Tuning a nanobody against a putative quinol monooxygenase

A histidine flanked by aromatic side chains marks this site on a putative quinol monooxygenase from Mammaliicoccus sciuri. It sits on the helical side of a largely hydrophobic surface, whose other side is a strand with backbone groups available for hydrogen bonding.

The target sequence is: MVEKDYVYCTAIIKSTNKVDYDQLIDIFKELEKNTSEEEGCISFQVIPMLKEKGTIALWEVWKDKEAFYKHHSFSHTIRIAEQKLTEVIVFESSVKLEI

The starting nanobody (VHH) is: QVQLQESGGGLVQAGGSLRLSCAASGGTDGIFAMAWFRQAPGKAREFAAGIRVVSGSTDYEDSVKGRFTISRDNAKNTMYLQMNSLKPEDTAVYYCAASDVPWYSADWKESNFDYWGKGTQVTVSS

Modelled complex:
Amino acid sequence: MVEKDYVYCTAIIKSTNKVDYDQLIDIFKELEKNTSEEEGCISFQVIPMLKEKGTIALWEVWKDKEAFYKHHSFSHTIRIAEQKLTEVIVFESSVKLEI
Amino acid sequence: QVQLQESGGGLVQAGGSLRLSCAASGGTDGIFAMAWFRQAPGKAREFAAGIRVVSGSTDYEDSVKGRFTISRDNAKNTMYLQMNSLKPEDTAVYYCAASDVPWYSADWKESNFDYWGKGTQVTVSS
Repeated sequence: MVEKDYVYCTAIIKSTNKVDYDQLIDIFKELEKNTSEEEGCISFQVIPMLKEKGTIALWEVWKDKEAFYKHHSFSHTIRIAEQKLTEVIVFESSVKLEI
Repeated sequence: QVQLQESGGGLVQAGGSLRLSCAASGGTDGIFAMAWFRQAPGKAREFAAGIRVVSGSTDYEDSVKGRFTISRDNAKNTMYLQMNSLKPEDTAVYYCAASDVPWYSADWKESNFDYWGKGTQVTVSS
């Protein structure tokens, strides 16, 4: 069954305040655009939450584990990760590390 | 599940060096970060050094900066901690930890790490 292979991820992340919230949203919307063009990205949504809390929700659907893992190797992902702009409040996925 | 095994601990004189290893096995593809935490007797476990698996970027607790170097060999699924200029206050059990929480966390809080080794003792004598 094709849909059983999909990887679903959700996160709530919070600004580290290295940039203001509006700038953070602009950065993450650019990530959203670039990520949506990756092979195997079914959906990648950046959802601004309350500005005063500095939070963003992420909703992600990937074709498979390989697509999900490869997302983290693209230059558009790495460049943002290196700026250390956010902290994870909640992260959940439909997959677990193999035993 | 991911299994982590530390090695390389031991007794060393102040000013000496040790290299800790952490071998990871059991489906490591979803590991996005690895770290060393340490726990001195009677104290809480604290972050010492971390490495982000994909980018290779590293972070260090202030008291170990310049003395400790974390690295990773992707081919062997092994993380290392080179500890130089060791001090008695570095005495602790050192734990290898791994996280499947993706890249967008800038902090190294213990709650981001679900996979832990059993620890290896490092004792630094004066």

All structures and binding effects here are computed rather than measured, so they may be mistaken. Numbering runs sequentially along each chain and follows no antibody scheme.

At the start, CDR3 supplies most of the interface, with binder residues 104 to 106 hydrogen bonding to the target strand at T86 and V88. F32 in CDR1 rests against target F68, Y69 and that histidine, H72, while D59 in CDR2 forms a salt bridge with target K84. Every substitution is in the binder, and each mutant is made from the running best and compared with it.

Y104F, in CDR3, is far inferior by the score. The tyrosine lies against target A11, I13, L58 and V88, with its backbone bonded to T86, whereas the mutant has no reliable docking position. The hydroxyl may help seat the ring in this version of the loop, although the contacts show no specific bond for it.

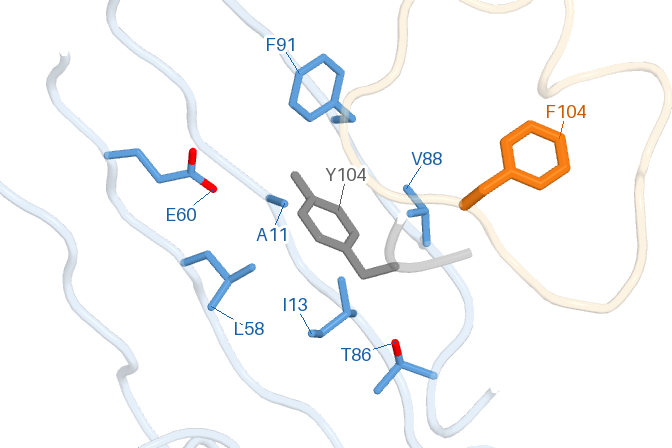
Y104F on the earlier pose near target A11, I13, L58 and V88, with the old side chain gray, the new one orange and target residues blue. In every panel, a dashed line is a polar contact in that particular model; the text follows the consensus of the predictions, so the two can differ.

W103S, one position earlier, is also inferior by a wide margin. The tryptophan leans on target A81, and with serine the binder cannot be placed with confidence. A small polar residue plausibly offers neither hydrophobic cover nor much restraint on the loop.

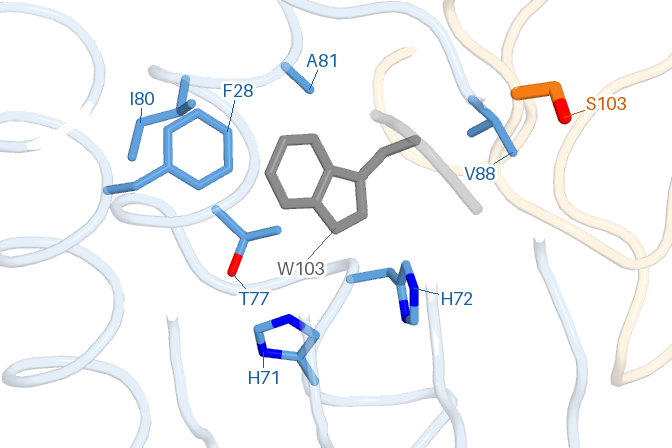
W103S on the earlier pose, with target F28, H72 and A81.

With D29M, in CDR1, the result is a far inferior score. The aspartate only grazes target Y69, yet the methionine mutant finds no dependable pose. So slight a contact does not explain the loss.

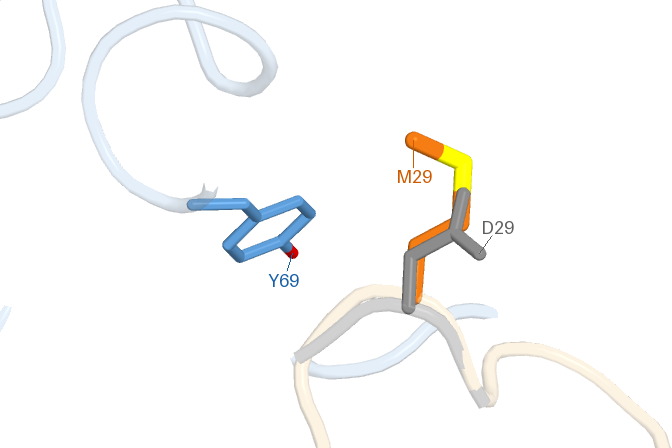
D29M on the earlier pose, beside target Y69.

D100E, in CDR3, is superior by the score and becomes the running best. Aspartate only just reaches target F91 and L97, while glutamate lies against target K96. The extra methylene probably brings the acidic side chain within reach of the lysine. Elsewhere, binder V54 loses contact with target I78.

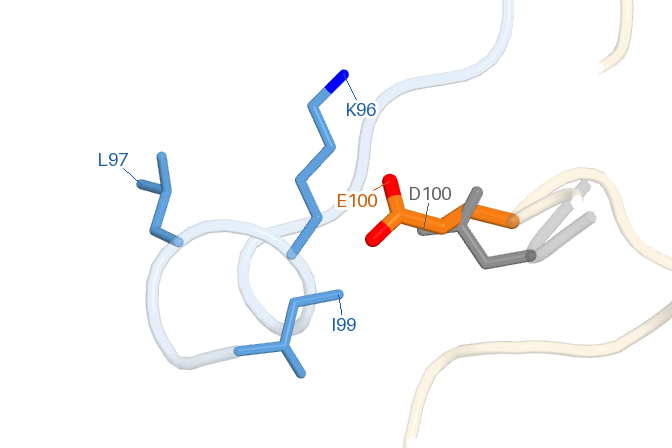
D100E with target K96, L97 and I99.

V101Y comes out inferior by the score. Valine at this CDR3 position contacts target V88, and tyrosine reaches F91 as well, but neighbouring binder P102 comes away from target H72. The ring seems to gain its contact by disturbing the loop around it.

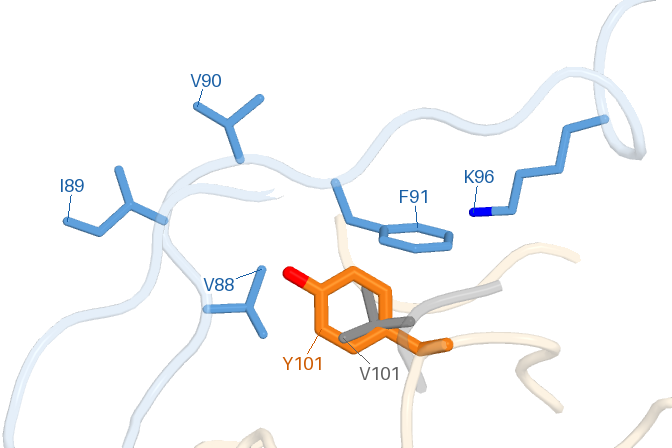
V101Y with target V88, F91 and K96.

W103P proves superior and is carried forward with D100E. In the running best, the tryptophan spreads across target F28, L31, H72, T77, I80 and A81 and hydrogen bonds to H71. Proline keeps only H72 and A81. Binder V54 moves from target H72 to I78, binder S105 gains target E87, and binder F32 loses target Y69. Since serine fared badly here, albeit before D100E, the benefit may come from proline's constrained backbone more than its small size.

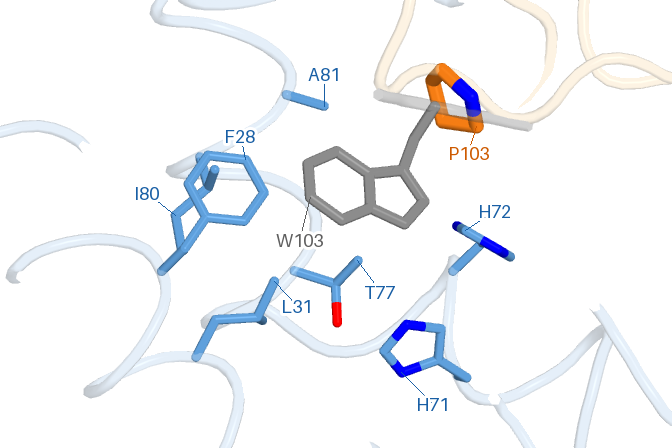
W103P with target F28, L31, H72 and A81.

S105R is far inferior to the running best. This CDR3 serine fits against target E87 and V88 and hydrogen bonds to the V88 backbone, and the arginine mutant yields no convincing complex. Despite the acidic E87 nearby, a long cationic side chain probably cannot reproduce that close fit.

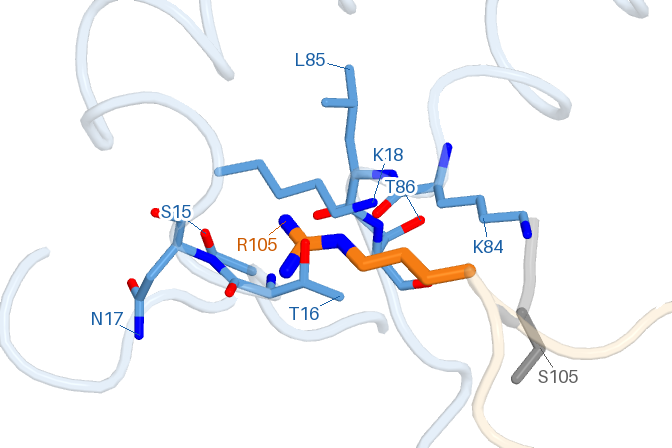
S105R on the earlier pose, with target T16, K84 and T86.

Y104F, now made on D100E+W103P, is superior by the score and is kept. The tyrosine contacts target L58 and H72, whereas phenylalanine settles among F28, L31, T77, I80 and A81, preserving the backbone bond to T86. Binder P103 gives up target A81. The ring now covers much of the helical patch that W103 once occupied, a greasy surface suited to a side chain without a hydroxyl. That vacancy likely explains why the same substitution has opposite outcomes in the two backgrounds.

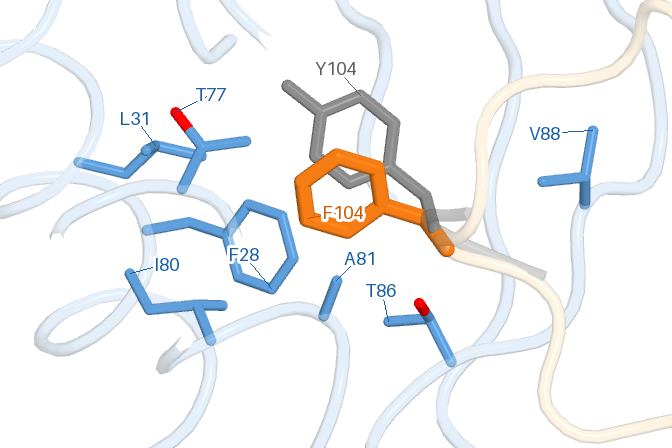
Y104F with target F28, L31, T77, I80 and A81.

E100L gives a far inferior score. The glutamate by now forms a salt bridge with target K96, while leucine holds no steady contact and the binder shifts position. The charge pair appears to help locate this version of CDR3.

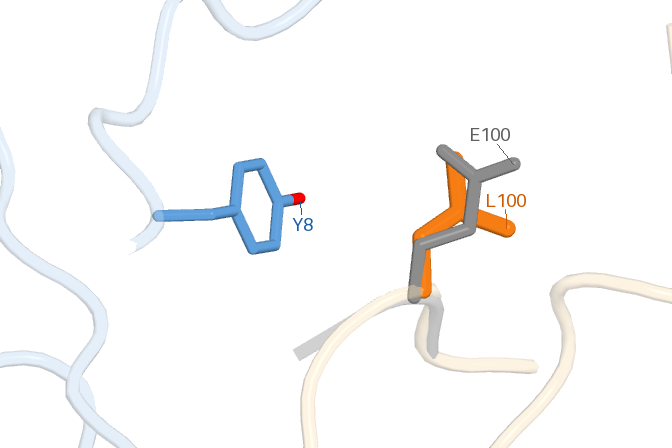
E100L near target Y8, with the old binder laid onto the new pose.

E100W is likewise far inferior. The salt bridge to target K96 is removed again, and this time no trustworthy pose emerges. Aromatic bulk apparently cannot stand in for the charge.

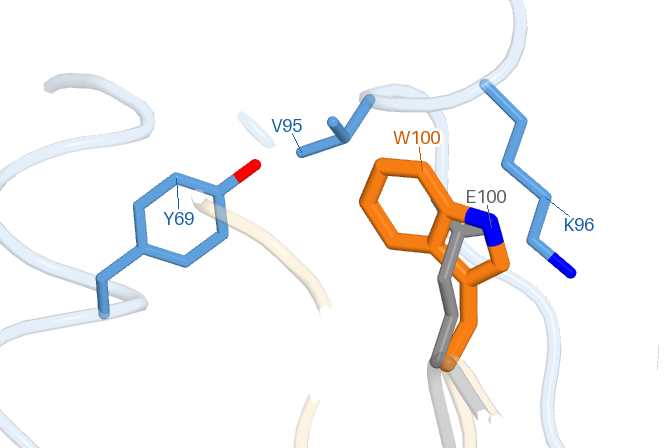
E100W on the earlier pose, with target Y69, V95 and K96.

P103W, a return to the original residue, is inferior by a large margin. Proline touches only target H72, and tryptophan adds F28, L31, T77, I80 and A81. However, binder F104 loses target F28 and L31, and binder S57 loses its hydrogen bond to target E82, though binder F32 regains target Y69. The adjacent rings seem to compete for one patch, so more contact at one position need not help the whole interface.

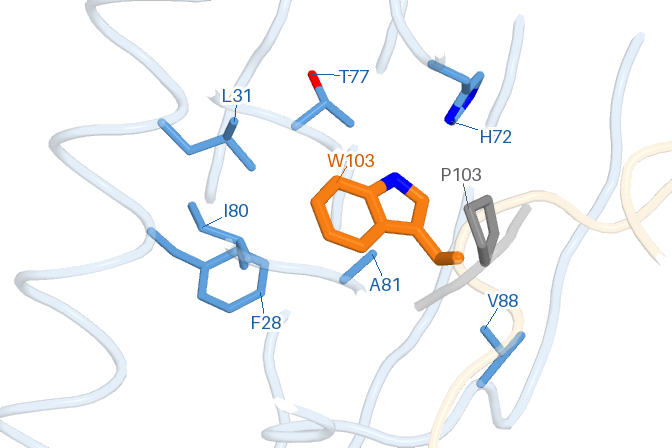
P103W with target F28, L31, H72, T77, I80 and A81.

N112L, late in CDR3, scores as superior and joins the running best. Both asparagine and leucine merely brush target V88. Binder V101 gains target F91, while binder P103 loses target H72. The direct contacts do not account for the improvement, which may reflect a small adjustment of the loop.

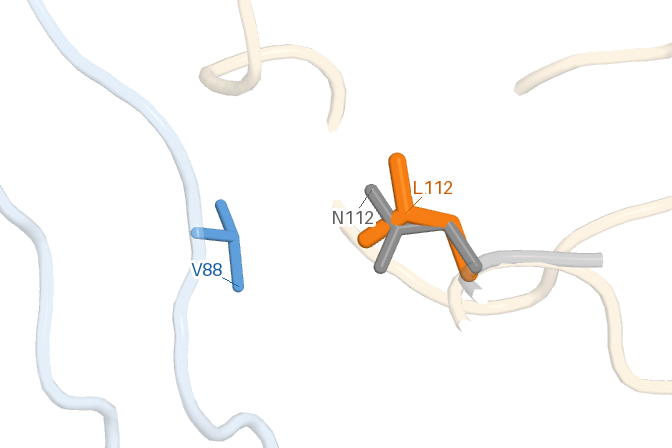
N112L beside target V88.

E100L, made with L112 in place, is about level by the score, so glutamate stays. Here the glutamate has no salt bridge and only skims target F91, and leucine skims F91 and K96. With no charge pair to lose, the substitution presumably costs little.

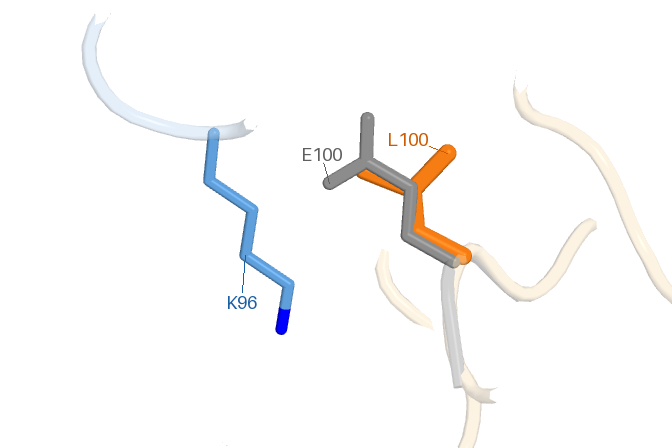
E100L beside target K96.

V101W turns out far inferior. Valine nestles against target V88 and F91, and the tryptophan mutant cannot be docked with any certainty. Together with the tyrosine result, this suggests limited room for a large ring.

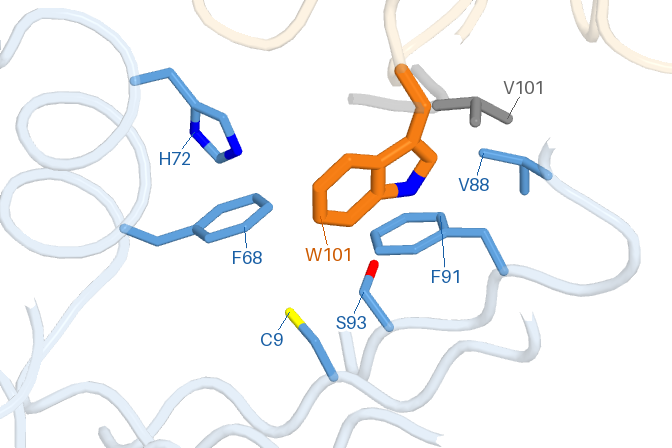
V101W on the earlier pose, with target F68, H72, V88 and F91.

For S105H, the score is far inferior. Histidine still touches target V88 but lacks the serine's hydrogen bond to that backbone and its contact with target E87. As with arginine, the likely lesson is that a short hydroxyl side chain suits the strand.

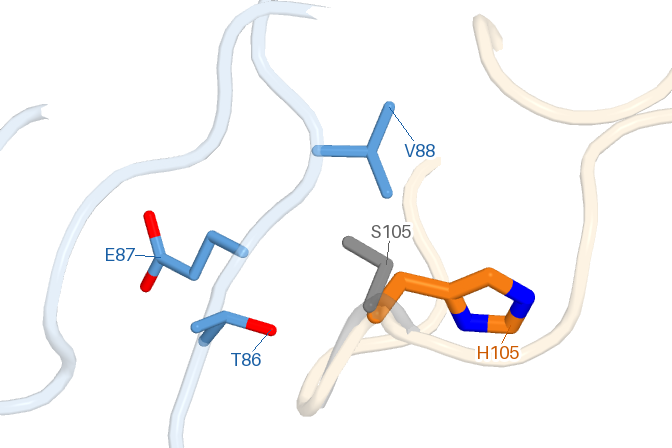
S105H with target T86, E87 and V88.

A33S, in CDR1, leaves the score essentially unchanged and is not kept. Neither residue makes lasting contact with the target, which fits the neutral result.

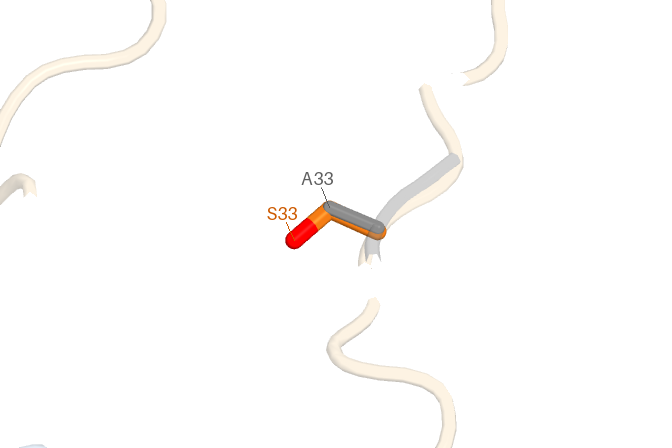
A33S, with no target residue close enough to draw.

The overall best is D100E+W103P+Y104F+N112L, which is far superior to the start by the score and has a confidently predicted interface.

Its sequence is: QVQLQESGGGLVQAGGSLRLSCAASGGTDGIFAMAWFRQAPGKAREFAAGIRVVSGSTDYEDSVKGRFTISRDNAKNTMYLQMNSLKPEDTAVYYCAASEVPPFSADWKESLFDYWGKGTQVTVSS

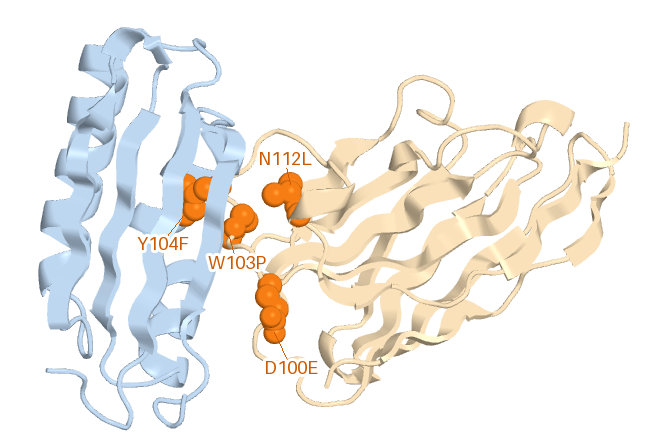
The whole final complex, with the target pale blue, the binder pale orange and the side chains that differ from the start as orange spheres.

Against this target, the predictions favor a CDR3 that follows the strand closely and places one aromatic ring on the helical patch. Binder F104 supplies that ring, against target F28, L31, T77 and A81, and is favored when position 103 is proline instead of tryptophan. The backbones of binder F104 and A106 bond to target T86, and a small serine at 105 bonds to the backbone of target V88. A compact valine at binder position 101 suits target V88 and F91. Glutamate is preferred at 100 when it can reach target K96, and leucine at 112 seems to help indirectly.

Around this core, binder F32 and P102 cover target F68 and H72, binder S55 and S57 hydrogen bond to target E82, and binder D59 pairs with target K84, although no substitution tests these positions. For predicted binding, the things to avoid are large aromatics at 101, bulky replacements at 105, serine at 103, tryptophan at 103 beside F104, methionine at 29, and a hydrophobic residue at 100 while the salt bridge is in use.